Student: How does a binder grip a mostly β-sheet face where hydrophobic side chains lie among acidic and polar ones? The target is the iron-sulfur cluster assembly protein CyaY.

Target sequence: MNEAEFLAEAEATLLALEDAIDECEGALDFESSSGILTIDCEDTDTQVIVSRQLAMQQIWVAAKSGGFHCQWDDGQWRCTTTGESLHELLNRVLTEQSDGPITL

Starting binder: QRRRRRRRGRRRSSRSSRIIRRIIRLLMFLFQNEDLDIDERIDKAKKLYKELKDEIESNDELDEDDRKFLYNLLQMLKEYLDYLEKKRRRERNQ

Predicted complex (target, then binder):
């Protein structure tokens, strides 16, 4: 994946996450700037951060349970340490930081 | 049924929220600056690592959850720095 392809896929991914968070009424809010998506977990007043990282061509996820690196793998973002897709990872860490299940 | 969408823009006056957002902006600057060569990037990553570490250790107003979260960010920054240093070392050995 070249840099332009990475930036396009990462941007599309972050925008799709913003749309999905908008549909999580009362549980999640977000703030977005320059390739960093800050997700506010309303129930616990904690945060999950999703950031594109061009130098490594990854999407980084920082959560209370740890830091995670997602790499583009055959049409999806996959966490390099857990094997989860980005969506699976986010649903897990957001659920851990919320009073109920979160599905994006 | 009539509902307003939940909006961001919460006016968080919590000191922890301000610190976290400040650190995020510094990470944004580091990660989004395409003009840095490998040496400059390492130098800026080291400076940010020190700043984040100092903030975590010196700020008595952080609660346990915020401190844990910031340590996870510190760890991610450490991994980034290690990656950059290994990359530079490999390039020298060619």
């Amino acid at each position: 994946m070249n840099e332009a392809e990475f930036l396009a896929e990462a941007e599309a991914t972050l925008l799709a996450l913003e749309d999905a968070i908008d549909e999580c009424e009362g549980a999640l809010d977000f703030e977005s700037s320059s390739g960093i998506l800050t997700i506010d977990c309303e129930d616990t007043d904690t945060q999950v951060i999703v950031s594109r990282q061009l130098a490594m061509q990854q999407i980084w996820v920082a959560a209370k349970s740890g830091g995670f690196h997602c790499q583009w793998d055959d049409g999806q973002w996959r966490c390099t340490t857990t094997g989860e897709s980005l969506h699976e990872l986010l649903n897990r860490v957001l659920t851990e930081q919320s009073d109920g299940p979160i599905t994006l | 049924q009539r509902r307003r969408r939940r909006r961001r823009g919460r006016r968080r006056s919590s000191r922890s929220s301000r610190i976290i957002r400040r650190i995020i902006r510094l990470l944004m600057f580091l990660f989004q600056n395409e003009d840095l060569d490998i040496d400059e990037r390492i130098d800026k990553a080291k400076k940010l690592y020190k700043e984040l570490k100092d903030e975590i250790e010196s700020n008595d107003e952080l609660d346990e959850d915020d401190r844990k979260f910031l340590y996870n960010l510190l760890q991610m920054l450490k991994e980034y720095l290690d990656y950059l240093e290994k990359k530079r070392r490999r390039e020298r050995n060619q």

Tutor: The starting design lays helices 1 and 3 against that face, with several arginines pairing with the target's acids. Every structure and outcome here is a computed prediction, not a laboratory measurement. Each design is compared with the incumbent, the best so far.

Student: Take L73F and M76A. Binder Leu73 rests on target Ala62, and Met76 covers Trp60, Val61, Ala62 and Gly67.

Tutor: The pair is predicted to be damaging, and no reliable pose emerges. Alanine may leave a hollow, or phenylalanine may crowd its neighbors.

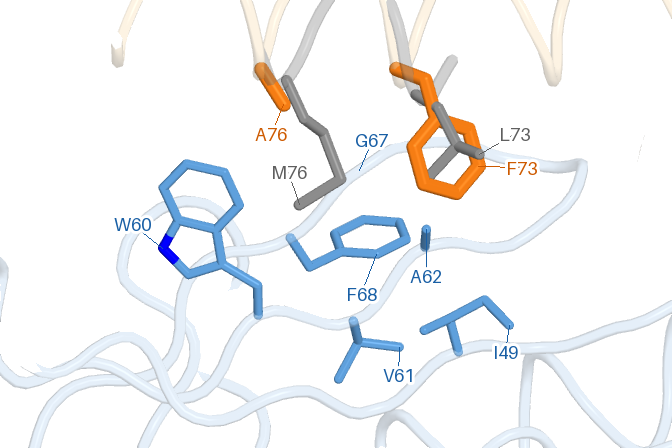
M76A and L73F near target Trp60 and Ala62, with old side chains gray, new ones orange and target residues blue. Each close-up shows one of several predicted models, with close polar atoms joined by dashes; a bond that most other predictions lack is treated as absent in the text.

Student: What about R6K and D65E? Arg6 grazes target Asp29, and Asp65 forms a salt bridge with target Lys64.

Tutor: They are predicted to be tolerated, and the incumbent stays. The pose shifts, Lys6 meets target Glu25, and Glu65 keeps the bridge. Conserving both charges probably explains the even result.

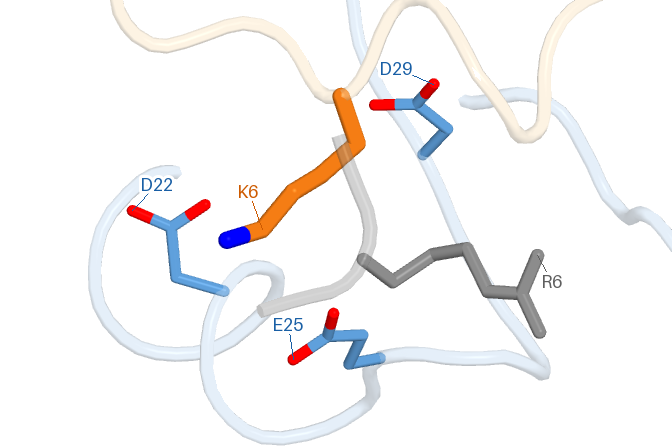
R6K near target Asp22, Glu25 and Asp29, with the old binder overlaid on the new pose.

Student: And Q32A with M76F? Gln32 brushes target Ser34 and Arg52, while Met76 lies on the Trp60 patch.

Tutor: This is expected to be a stronger binder and becomes the incumbent. In a shifted pose, Ala32 makes little contact and Phe76 covers target Trp60, Val61 and Ala62. A flat ring plausibly suits that surface, though either mutation could contribute.

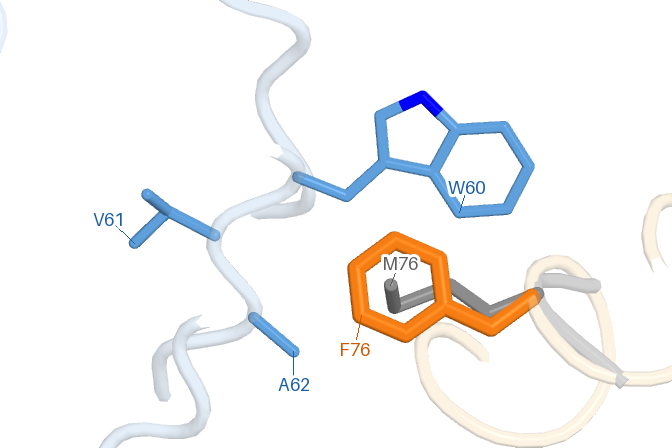
M76F against target Trp60, Val61 and Ala62, with the old binder overlaid on the new pose.

Student: K68Y and L73S? Lys68 hydrogen-bonds to the backbone of target Ser65, and Leu73 lightly touches target Ile49 and Ala62.

Tutor: The prediction is severe damage, with no dependable pose. Losing the hydrogen bond could matter, as could putting polar serine on a hydrophobic helix face.

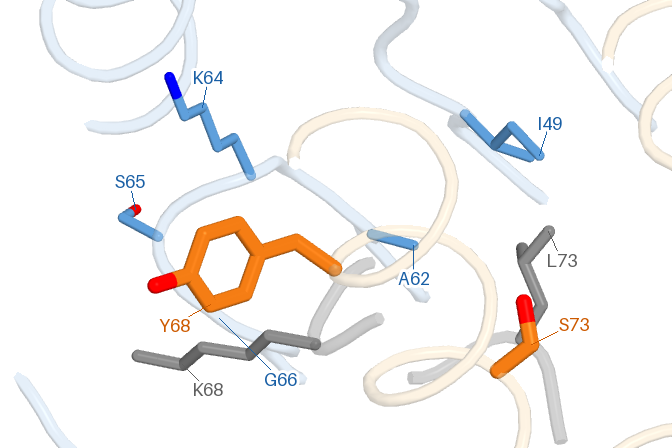
K68Y and L73S near target Ile49, Ala62 and Ser65.

Student: S17K and R21Q? Both old residues engage target Asp45, Ser17 through hydrogen bonds and Arg21 through a salt bridge.

Tutor: These are predicted to be tolerated, without displacing the incumbent. The pose moves, Lys17 only skims Asp45, and Gln21 has no lasting contact. Those polar links seem dispensable, perhaps offset by new packing elsewhere.

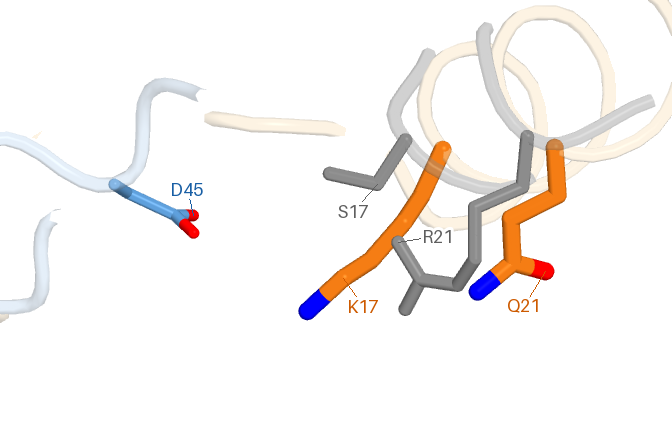
S17K and R21Q near target Asp45, with the old binder overlaid on the new pose.

Student: A32S and F69W? Ala32 grazes target Ser33 and Ser34, and Phe69 sits against target Gln47, Ile49, Ala62 and Ala63.

Tutor: Expect a much weaker binder, which the prediction cannot place confidently. Tryptophan may be too bulky here, although serine's part is unresolved.

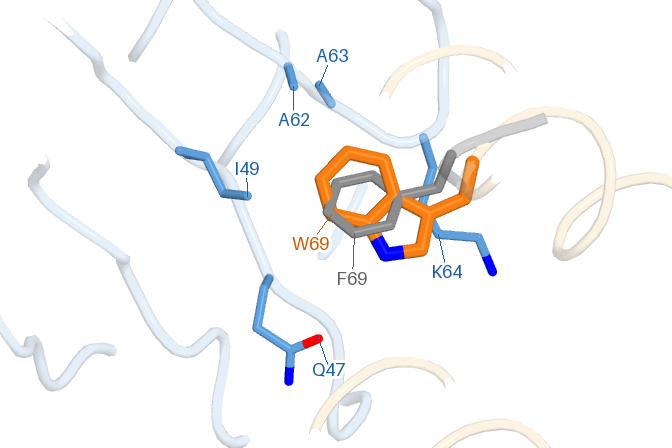
F69W near target Gln47, Ile49, Ala62 and Ala63.

Student: R7K and F69M? Arg7 has no steady partner, and Phe69 has the contacts just described.

Tutor: The combination is predicted to be advantageous and is carried forward. Lys7 remains free, while Met69 keeps target Ile49, Ala62 and Ala63 as the pose shifts. A slimmer side chain may let the helix settle better.

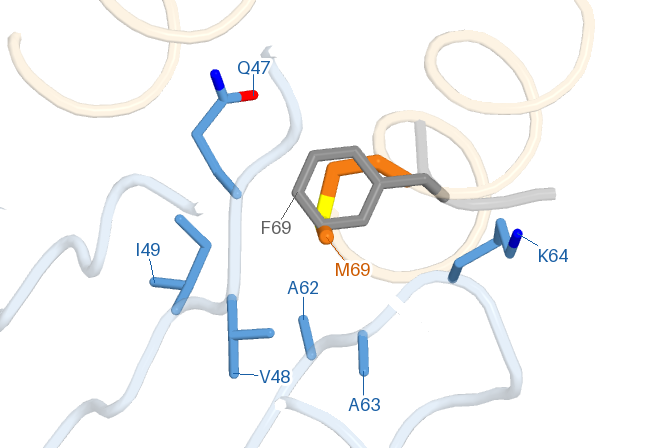
F69M beside target Ile49, Ala62 and Ala63.

Student: M28H and M69V? Met28 lies against target Ser33 and Ile36, and Met69 against Ile49, Ala62 and Ala63.

Tutor: A stronger binder is expected, so this is the new incumbent. His28 keeps both contacts and adds a hydrogen bond to the Ser33 backbone. Val69 touches target Ala63 and Lys64. Both the polar ring and the smaller hydrophobe are plausible contributors.

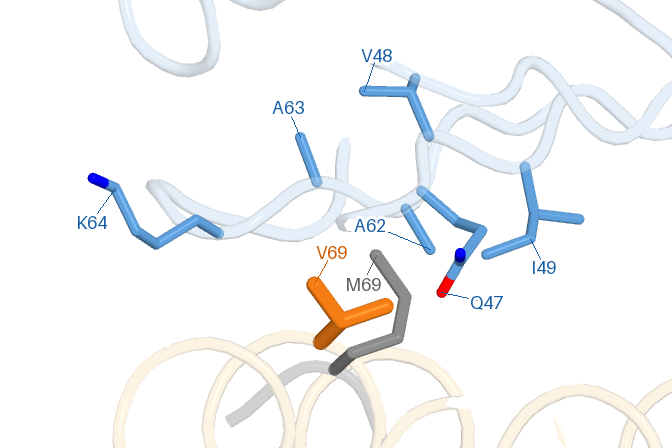
M69V beside target Ile49, Ala63 and Lys64.

Student: S13D and N72K? Ser13 skims target Asp45, and Asn72 hydrogen-bonds to the backbone of target Ala63 and Gly66.

Tutor: They are predicted to be highly damaging, leaving the pose uncertain. Lysine may not fit against that backbone, and Asp13 could repel Asp45.

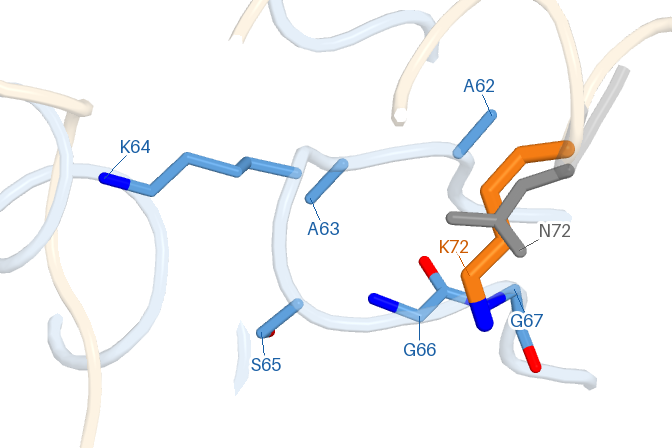
N72K near target Ala63 and Gly66, with the variant overlaid on the earlier pose.

Student: R21Q with N72D? Arg21 now pairs with target Asp40, and Asn72 holds those backbone bonds.

Tutor: This is expected to be a far weaker binder. It docks differently, with Gln21 at target Thr46 and Gln47, and Asp72 bonded to the Gly67 backbone. Since R21Q was tolerated in an earlier setting, suspicion falls on aspartate, which is charged and lacks asparagine's hydrogen-bond donor.

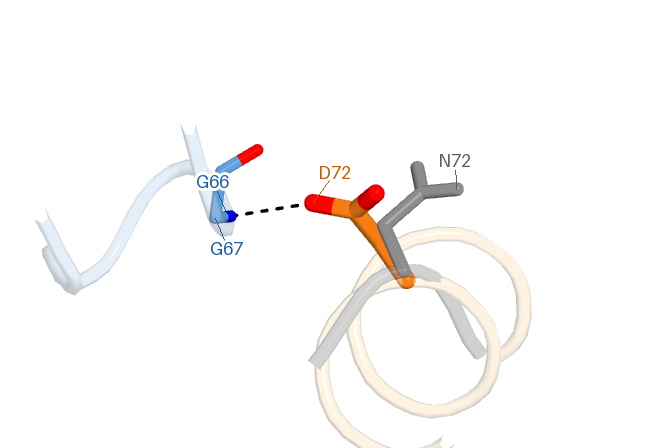
N72D near target Gly66 and Gly67, with the old binder overlaid on the new pose.

Student: L73E and Y83W? Leu73 contacts target Ile49 and Ala62, and Tyr83 contacts target Ala55 and Met56.

Tutor: Heavy damage is predicted, although both new residues keep the same partners. Pressing a carboxylate against hydrophobic groups is a likely cost, but tryptophan cannot be cleared.

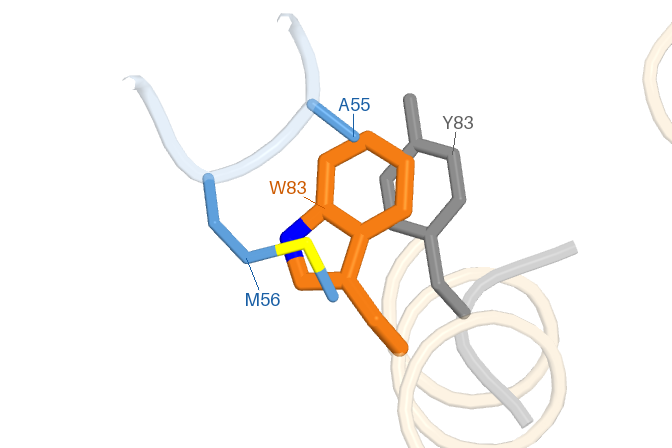
Y83W beside target Ala55 and Met56.

Student: I24L and A32L? Ile24 leans on target Ile49, and Ala32 just reaches target Ser34.

Tutor: The expected result is a much weaker binder. Leu24 adds contact with target Ile36, and Leu32 packs against Ser34, so the contacts do not explain the loss.

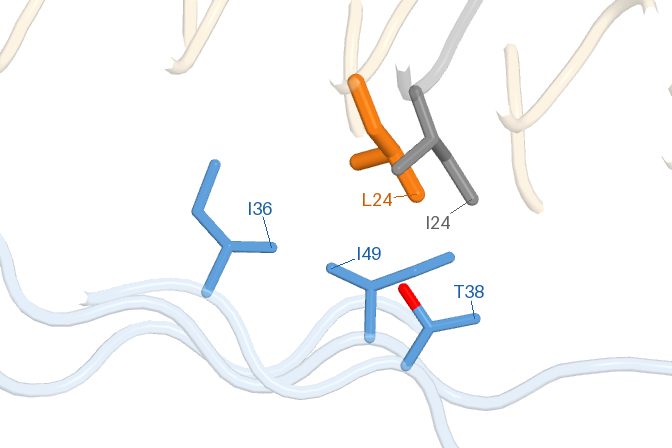
I24L near target Ile36, Thr38 and Ile49.

Student: I24H and H28F? Ile24 meets target Ile49, while His28 touches target Ile36 and bonds to the Ser33 backbone.

Tutor: These are predicted to be very damaging, and no trustworthy pose results. Histidine brings polarity to a hydrophobic contact and phenylalanine cannot make the hydrogen bond, so either could be responsible.

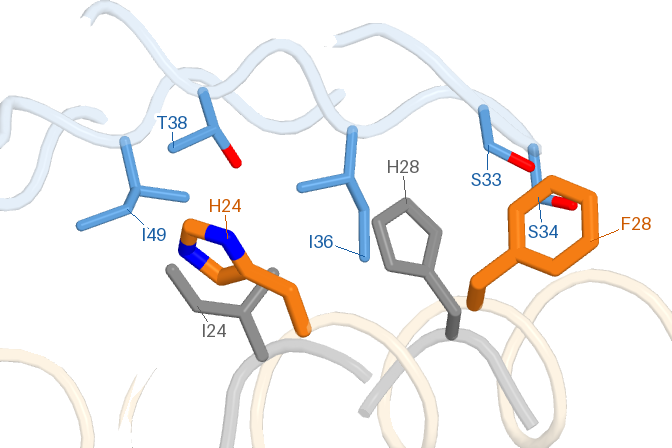
H28F and I24H near target Ser33, Ile36 and Ile49, with the variant overlaid on the earlier pose.

Student: R11K and E79D? Arg11 lies against target Glu42, and Glu79 hydrogen-bonds to target His69.

Tutor: The design is expected to be a weaker binder. Lys11 loses its contact, while Asp79 keeps the bond. The lost contact or aspartate's poorer helix-forming tendency might account for it.

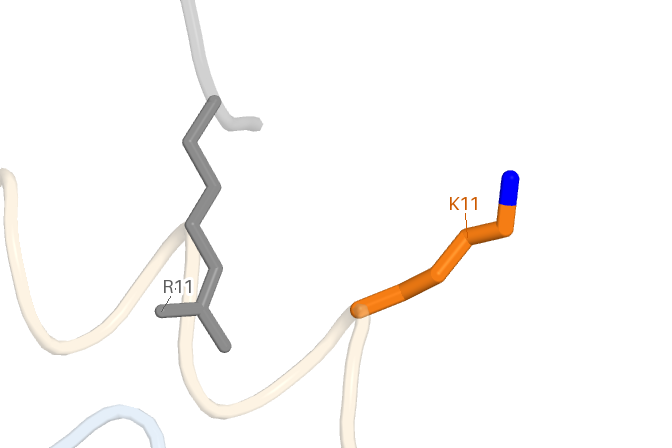
R11K, with the old binder overlaid on the new pose and no target residue close enough to draw.

Student: R2N and N72A? Arg2 brushes target Glu31 and Ser32, and Asn72 bonds to the backbone of Ala63 and Gly66.

Tutor: Both together are predicted to be tolerated, so the incumbent remains. Asn2 has no stable contact, and Ala72 rests on target Ala62. Apparently those hydrogen bonds are optional, and being small and uncharged matters more at position 72.

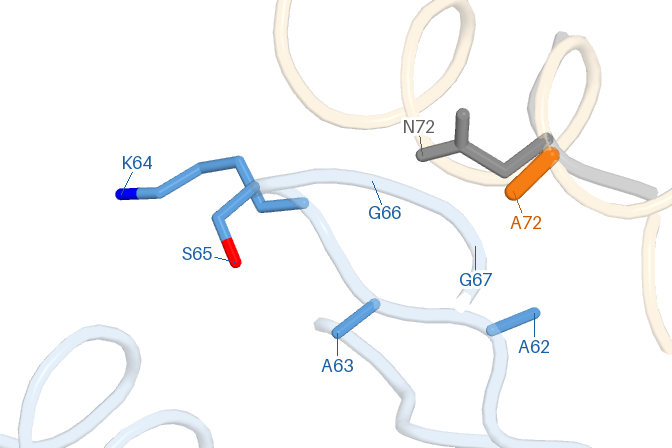
N72A near target Ala62, Ala63 and Gly66.

Student: I20V and A32E? Ile20 grazes target Gln47, and Ala32 grazes target Ser34.

Tutor: This is predicted to be highly advantageous and takes over as incumbent. Val20 stays marginal, but Glu32 forms a salt bridge with target Arg52, and His28 bonds to the Ser34 backbone. The new charge pair is the likeliest cause, though it is not tested alone.

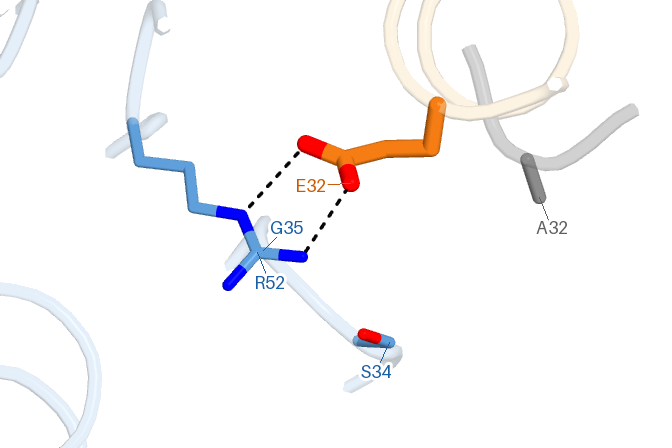
A32E near target Ser34 and Arg52.

Student: R12Q and F76L? Arg12 has no steady contact, and Phe76 spans target Trp60, Val61, Ala62, Gly67 and His69.

Tutor: A weaker binder is expected. Gln12 stays free and Leu76 covers much the same patch, but binder Asn72 loses its bond to target Gly66. Leucine probably fills this surface less well than a ring.

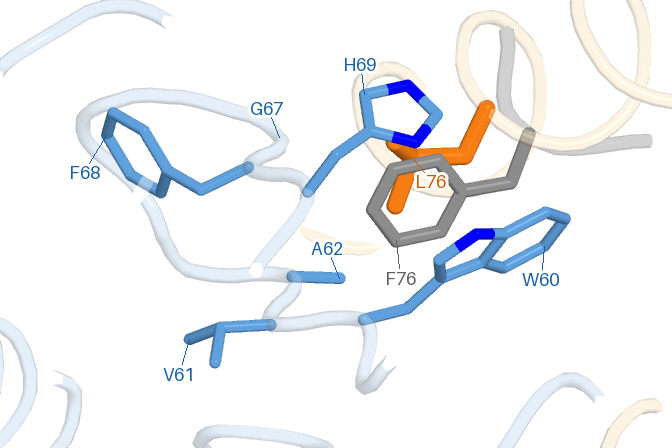
F76L against target Trp60, Ala62 and His69.

Student: L27I and H28Q? Leu27 skims target Ile36, while His28 contacts Ser33 and Ile36 and bonds to the Ser34 backbone.

Tutor: The mutations are predicted to be damaging. Ile27 stays peripheral, Gln28 retains only Ile36, and binder Glu32 trades its Arg52 bridge for hydrogen bonds to target Ser33 and Ser34. Histidine may help hold this region in register.

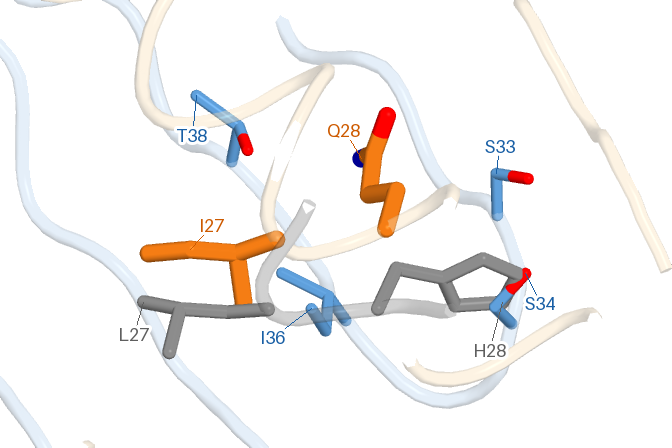
H28Q and L27I near target Ser33, Ser34 and Ile36.

Student: Which design is best overall?

Tutor: The incumbent formed by I20V and A32E. Relative to the start it carries R7K, I20V, M28H, Q32E, F69V and M76F, and it is expected to be a far stronger binder, with a confidently modelled interface.

Final binder: QRRRRRKRGRRRSSRSSRIVRRIIRLLHFLFENEDLDIDERIDKAKKLYKELKDEIESNDELDEDDRKVLYNLLQFLKEYLDYLEKKRRRERNQ

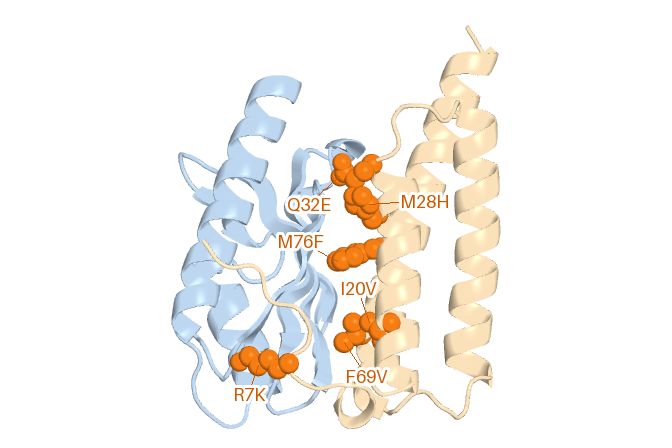
The final complex, with the target pale blue, the binder pale orange and side chains that differ from the start as orange spheres.

Student: So what does this target want?

Tutor: On binder helix 3, the predictions favor phenylalanine at 76 over target Trp60 and Ala62, a modest hydrophobe such as valine at 69, leucine at 73, and a small neutral residue at 72. Asp65 and Glu79 supply polar links to target Lys64 and His69, and Tyr80 and Tyr83 cover target Gln53 and Met56.

On helix 1, they favor isoleucine at 24 against target Ile49, histidine at 28 beside the target's Ser33 and Ser34, and glutamate at 32 facing target Arg52.

They disfavor charge at 72, polar residues at 24 or 73, tryptophan at 69 and smaller side chains at 76. Because the mutations come in pairs, each single-position preference remains an inference.